Q: What surface of the target does this binder cover?

A: The target is a bacterial MbtH-like domain-containing protein. The binder, an antibody Fv, covers a largely hydrophobic patch on its strands, the neighbouring loops, part of a helix and an acidic stretch near the N-terminus. All structures and binding changes here are computational predictions rather than measurements.

Q: These are the sequences, numbered sequentially along each chain rather than by an antibody scheme.

Target: MGQDEQEDMTVYKVVVNHEEQYSIWPSYRENPLGWQDAGKTGLKEECLSYIKEVWTDMRPLSLRKWMAEQAEQADKTAAPC

Starting design: VH: QVQLQESGPGLVKPSETLSLTCTVSGFSVLYHFWHWVRQAPGKGLEWLGVIFWLVLKHYNTPFTSRLTISVDTSKNQFSLKLSSVTAADTAVYYCAREFHSALDHWGQGTLVTVSS VL: EIVLTQSPDFQSVTPKEKVTITCRASQSVSFLLHWYQQKPDQSPKLLIKHASTLQSGIPSRFSGSGSGTDFTLTINSLEAEDAATYYCQQSWSSLWTFGQGTKLEIK

Predicted complex (target, then binder):
Amino acid sequence: MGQDEQEDMTVYKVVVNHEEQYSIWPSYRENPLGWQDAGKTGLKEECLSYIKEVWTDMRPLSLRKWMAEQAEQADKTAAPC
Amino acid sequence: QVQLQESGPGLVKPSETLSLTCTVSGFSVLYHFWHWVRQAPGKGLEWLGVIFWLVLKHYNTPFTSRLTISVDTSKNQFSLKLSSVTAADTAVYYCAREFHSALDHWGQGTLVTVSS
Amino acid sequence: EIVLTQSPDFQSVTPKEKVTITCRASQSVSFLLHWYQQKPDQSPKLLIKHASTLQSGIPSRFSGSGSGTDFTLTINSLEAEDAATYYCQQSWSSLWTFGQGTKLEIK
Repeated sequence: MGQDEQEDMTVYKVVVNHEEQYSIWPSYRENPLGWQDAGKTGLKEECLSYIKEVWTDMRPLSLRKWMAEQAEQADKTAAPC
Repeated sequence: QVQLQESGPGLVKPSETLSLTCTVSGFSVLYHFWHWVRQAPGKGLEWLGVIFWLVLKHYNTPFTSRLTISVDTSKNQFSLKLSSVTAADTAVYYCAREFHSALDHWGQGTLVTVSS
Repeated sequence: EIVLTQSPDFQSVTPKEKVTITCRASQSVSFLLHWYQQKPDQSPKLLIKHASTLQSGIPSRFSGSGSGTDFTLTINSLEAEDAATYYCQQSWSSLWTFGQGTKLEIK
């Protein structure tokens, strides 16, 4: 049951890393290494709702690229059969 | 009732990896900031780092090369790994929850001794 | 790194007296300064958050004040159970730090 926290009035910012993964961070703090602002600020639930809208493919970017390379390789080896 | 409980080996040999798990009860590990803090015998509190959800992690400067914090959502746990330990890493290790930018719930602590 | 310096390091006190502990930050931490109590062989317990907000379940004899760099924890009428070590902690920076601690003993 994850509903004990309802009074968090901290203003957060949405942050994104080079793997196109999203998180939140307090808006007044310097970003952790490897994270950049994603352009949304607000209360926790507002930021989490934004993340749910924009982070639709949760696979890390490196994995998505690897899978695309495997699909390209399979096309080369599986042609006409 | 939010409860946190540290678990793991109490004795670790020098140069090896210290590994601890915090089990969270009565509250979900999701979408909260979770911290590790330690205290060497007779000394003050030292903040080690934080994790949010799955991938956002931030560590205290002396530990950036040796520390890994991770979350296991299926077990409602978060974990600490500290590599290449020495006697200076002997301490009581606490896991804690952040609420309103303060640590409002702490585990009971577990002593880890680094000794040959 | 934001260094928090507490004063005093140690104080022997008589029950019913007013006790004041200070915490000075090396740079402003706004209101993001918190106080913890730690009794021997126990985990720290949050007393005061955001400089002056009393945590639920903490006796009203505890109070906090300050902002920026200078903060004070006050125990208005000390009780024997208040013998403990007290830590301030800032959460303004991405790198959290604690003060060195103030140990209170009952005289």

How are the variants compared?

A: Each trial makes a substitution in the parent, the best design so far, and is judged against it. Binder positions are labelled heavy or light.

Q: What is the verdict on heavy H100N: a help, a hindrance or neither?

A: A predicted help, so it is carried forward. In CDR-H3, histidine hydrogen-bonds to the backbone of target E7 and rests against D8. Asparagine bonds to the backbone of target M9 instead, suggesting that a compact polar side chain fits this loop better.

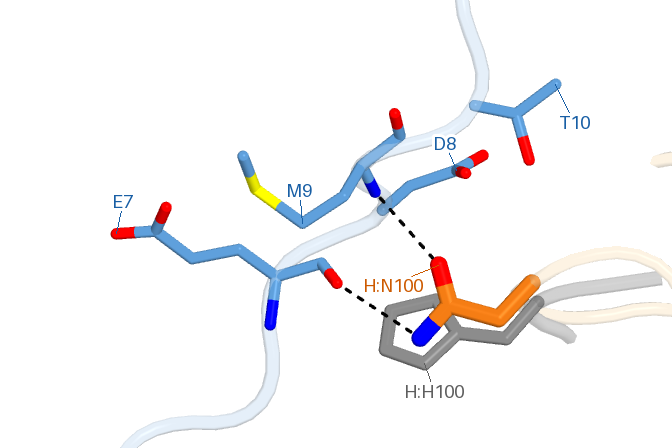
Heavy H100N, with the old side chain gray, the new one orange and target E7, D8, M9 and T10 blue. Here and below, any dashes link polar atoms that lie close in one sampled model; the text counts only contacts that most of the models share.

Q: Does the light K49S variant retain less affinity than the parent?

A: No, its predicted affinity is about the same, and the parent stays. Neither side chain at this framework position touches the target consistently. Light S94 gains a hydrogen bond to target E30, without evident benefit.

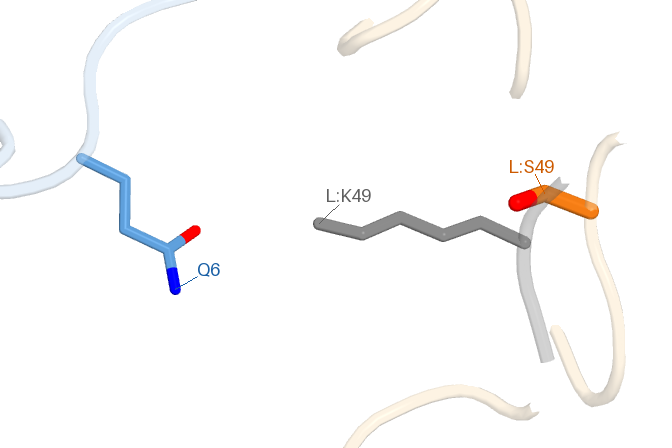
Light K49S, shown with target Q6.

Q: Does heavy F33W reduce affinity?

A: Yes, it is predicted to, so phenylalanine stays. This CDR-H1 ring lies against target Y12, I24 and W25. Tryptophan keeps those contacts and adds target P26, while light S94 reaches target W25. The contacts don't explain the loss, though the larger ring may fit less comfortably.

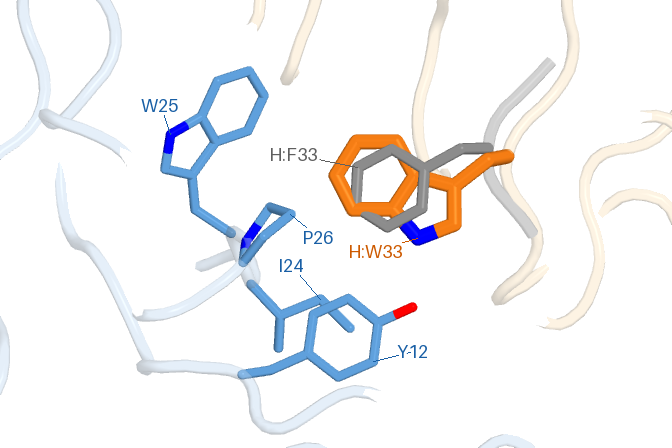
Heavy F33W, shown with target Y12, I24, W25 and P26.

Q: Does heavy N100D improve or worsen binding?

A: Neither; it looks neutral in the prediction, and asparagine stays. Aspartate exchanges the bond to the target's M9 backbone for hydrogen bonds to T10 and Y28. Heavy S101 gains a bond to target R29, light S94 replaces heavy L56 against target P32, and light W92 leaves target Y28. These changes may cancel out.

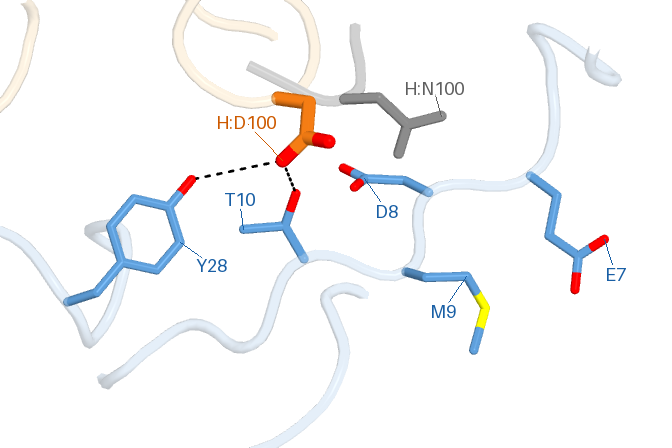
Heavy N100D, shown with target M9, T10 and Y28.

Q: Would you expect light L32Y to loosen the binder's hold?

A: No, the modelled hold tightens, and this becomes the parent. Both side chains sit against target Y28 from CDR-L1. Tyrosine may cover that ring better than branched leucine does, but the unchanged contact leaves the reason open.

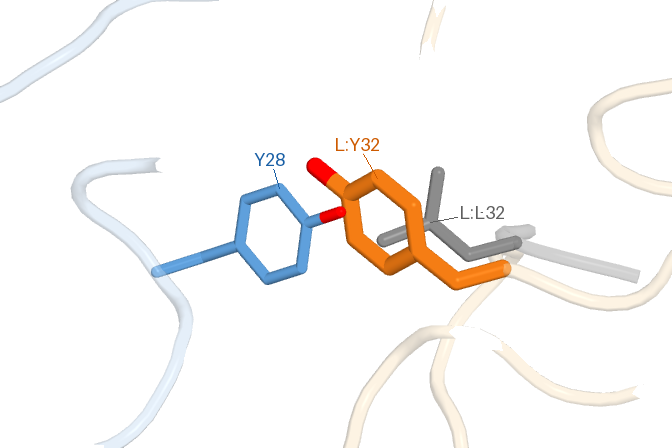
Light L32Y, shown with target Y28.

Q: Is the heavy W53R version a better binder than the parent?

A: Yes, it is predicted to be better, and it is kept. In the parent, this CDR-H2 tryptophan only grazes target M58, whereas arginine lies against target L48 in the helix. Its flexible chain may find packing that the rigid ring misses; no salt bridge appears.

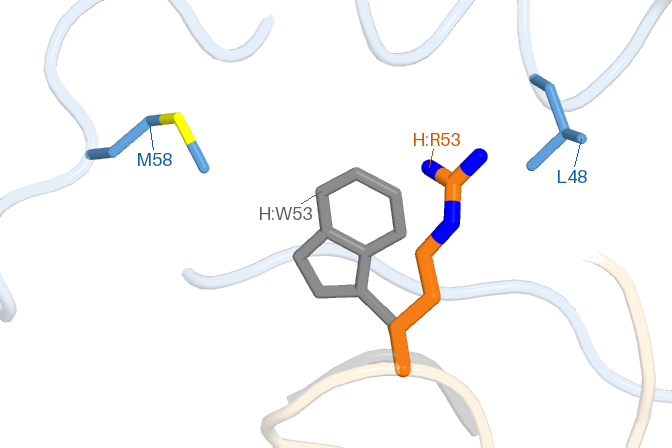
Heavy W53R, shown with target L48 and M58.

Q: Is heavy F52I a help, a hindrance or neither?

A: A predicted hindrance, so it is dropped. Phenylalanine in CDR-H2 spans target I24 and L48, on strand and helix. Isoleucine reaches only I24, and a new contact between heavy F33 and target P26 apparently fails to compensate.

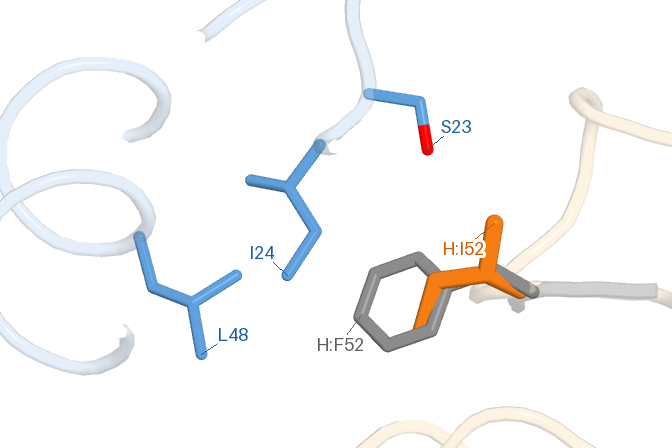
Heavy F52I, shown with target S23, I24 and L48.

Q: Does the light Y32F variant retain less affinity than the parent?

A: No, computed affinity is about the same, and tyrosine stays. Either ring rests on target Y28, which suggests that the hydroxyl adds little.

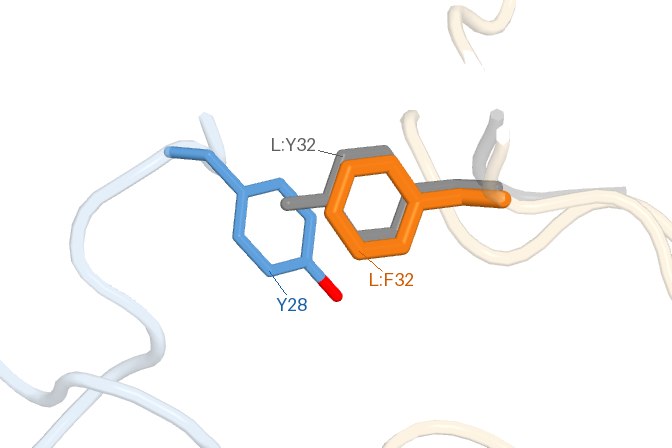
Light Y32F, shown with target Y28.

Q: Does light S94D reduce affinity?

A: No, it leaves predicted affinity much as it is, and serine stays. This CDR-L3 serine brushes target W25, R29 and E30, while aspartate settles against E30. Closer contact between two acidic side chains probably offers little, and no salt bridge forms from the aspartate to target R29.

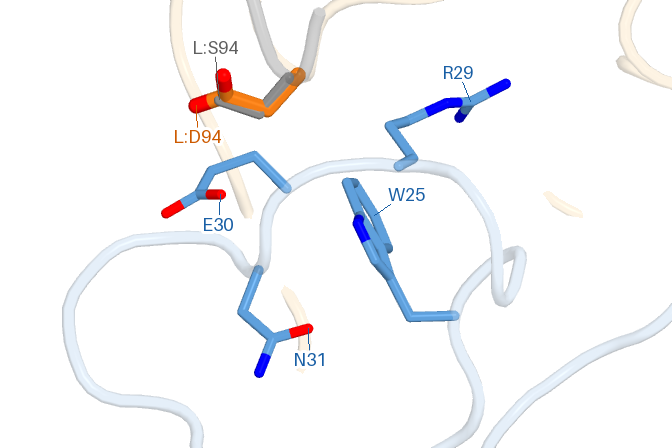
Light S94D, shown with target W25, R29, E30 and N31.

Q: Can you tell me whether heavy L56P improves or worsens binding?

A: It worsens predicted binding, so leucine stays. Both residues contact target S23, W25, P32 and W35 from CDR-H2, but the neighbours shift. Heavy V50 loses target W25, and heavy H58 moves from target P32 to W25. Heavy V55 trades packing against target Q21 for a backbone hydrogen bond to S23, and heavy S101 gains a bond to target T10. Proline's constrained backbone may reshape the loop unfavourably.

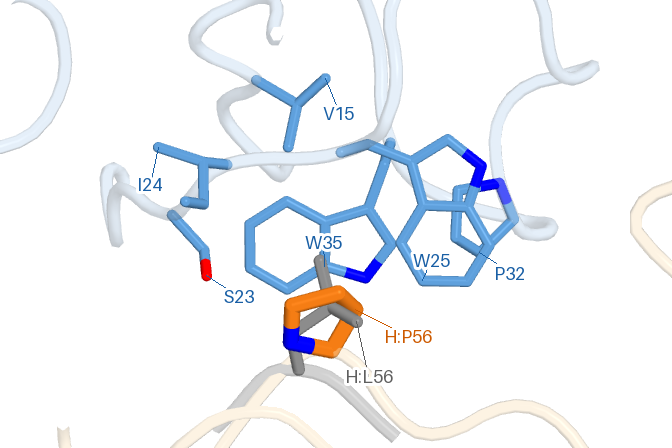
Heavy L56P, shown with target S23, W25, P32 and W35.

Q: Would you expect heavy F52K to loosen the hold?

A: Yes, the predicted hold loosens greatly, and the parent stands. Lysine keeps target I24 but loses L48, and it brings a positive charge close to target K44. Heavy F99 also loses target Q6. Lost packing and repulsion plausibly add together.

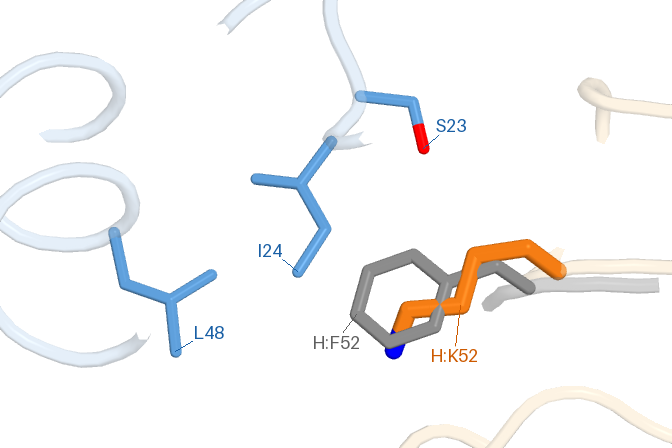
Heavy F52K, shown with target S23, I24 and L48.

Q: Is the light S93A version a better binder than the parent?

A: No, they are predicted to be on par, so serine stays. Both residues only skim target R29 from CDR-L3, so there is probably little to gain or lose.

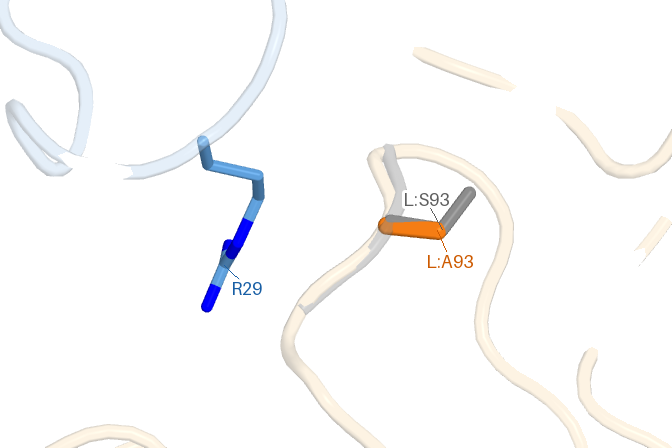
Light S93A, shown with target R29.

Q: What is the verdict on heavy F99Y: help, hindrance or neither?

A: Neither, by the prediction, and it is not kept. Both rings lie along target Q6, E7 and D8 from CDR-H3. Tyrosine adds hydrogen bonds to the backbone of target Q6 and D8, and light K49 also bonds to Q6. Such bonds may merely replace ones made with water.

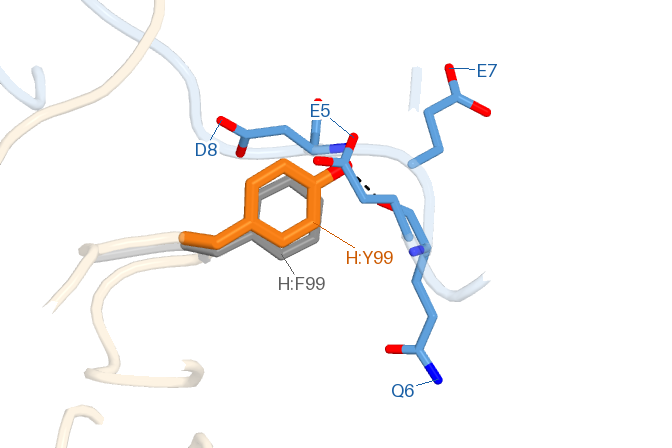
Heavy F99Y, shown with target E5, Q6, E7 and D8.

Q: Does the heavy F99N variant retain less affinity than the parent?

A: No, it is expected to retain about as much, and the parent stands. The ring's packing gives way to a hydrogen bond with the target's Q6 backbone, while heavy N100 meets target D8 and light K49 bonds to target Q6. This stretch of the target seems to accommodate quite different partners here.

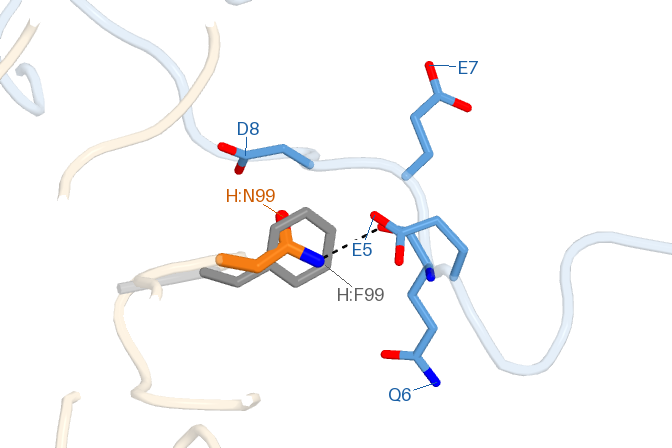
Heavy F99N, shown with target E5, Q6, E7 and D8.

Q: Does heavy F52L reduce affinity?

A: Yes, predicted affinity falls sharply, so phenylalanine stays. Leucine keeps target I24 but misses L48, and heavy V50 loses target W25. Isoleucine, lysine and leucine all give up L48, suggesting that the ring's reach matters and hydrophobicity alone is insufficient. The lost W25 contact may be why leucine fares worse than isoleucine.

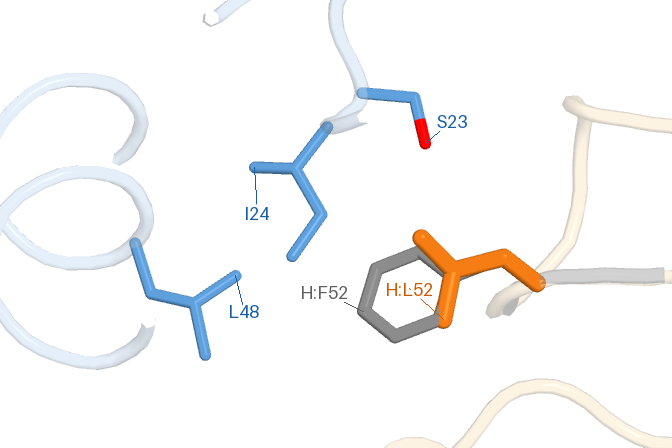
Heavy F52L, shown with target S23, I24 and L48.

Q: Does light Y32P improve or worsen binding?

A: Neither; modelled binding is about level, and tyrosine stays. Proline still touches target Y28, light F31 joins it there, and heavy S101 bonds to target T10. An aromatic residue thus seems unnecessary at light 32, perhaps because its neighbour can compensate.

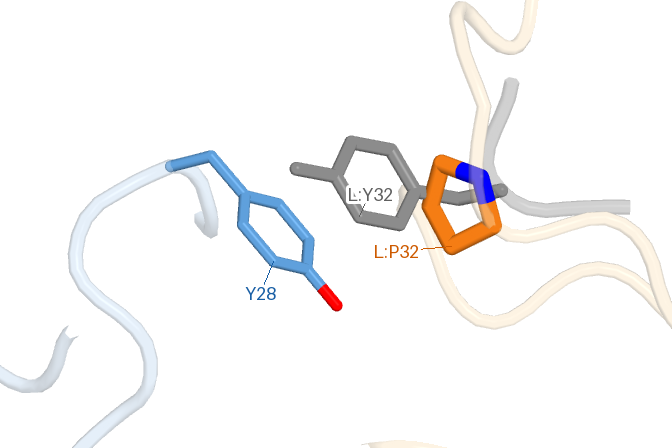
Light Y32P, shown with target Y28.

Q: Would you expect heavy Y31E to loosen the hold?

A: No, the predicted hold is about unchanged, and the parent stands. Glutamate loses this CDR-H1 tyrosine's contact with target M1 but keeps the backbone hydrogen bond to target K44, which evidently does not need the ring.

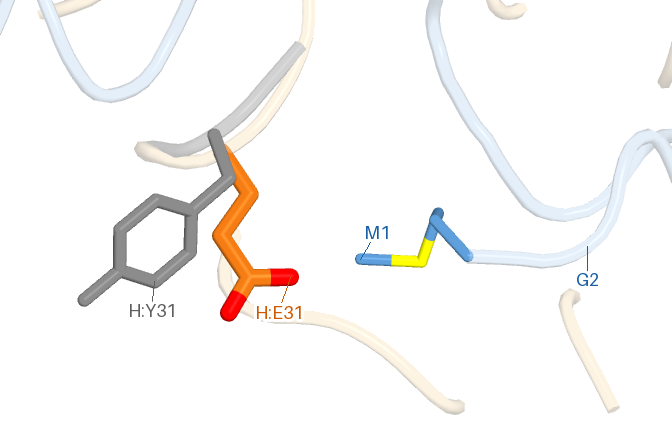
Heavy Y31E, shown with target M1 and G2.

Q: Which design ranks best overall?

A: The one carrying heavy W53R + heavy H100N + light L32Y. It is predicted to bind far better than the starting design, and its interface is modelled with confidence.

Its sequence: VH: QVQLQESGPGLVKPSETLSLTCTVSGFSVLYHFWHWVRQAPGKGLEWLGVIFRLVLKHYNTPFTSRLTISVDTSKNQFSLKLSSVTAADTAVYYCAREFNSALDHWGQGTLVTVSS VL: EIVLTQSPDFQSVTPKEKVTITCRASQSVSFYLHWYQQKPDQSPKLLIKHASTLQSGIPSRFSGSGSGTDFTLTINSLEAEDAATYYCQQSWSSLWTFGQGTKLEIK

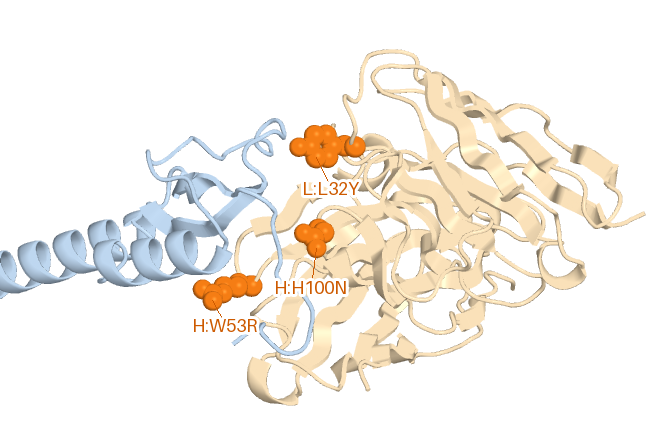
The final complex, with the target pale blue, the binder pale orange and the side chains that differ from the start as orange spheres.

Q: What does this target want from a binder?

A: The predictions favour a closely fitted hydrophobic centre: phenylalanine at heavy 52 across target I24 and L48, phenylalanine at heavy 33 against target Y12, I24 and W25, and leucine at heavy 56 beside target W25, P32 and W35.

Around that centre, they favour arginine over tryptophan at heavy 53, next to the helix, and a compact polar residue, asparagine or aspartate, at heavy 100. At light 32, facing target Y28, tyrosine outranks leucine, with phenylalanine and proline doing about as well as tyrosine. The substitutions tried at heavy 31 and 99 and light 49, 93 and 94 make little predicted difference, even where they add hydrogen bonds.

They argue against tryptophan at heavy 33, proline at heavy 56 and, above all, trading the ring at heavy 52 for an aliphatic side chain or a positive charge near target K44.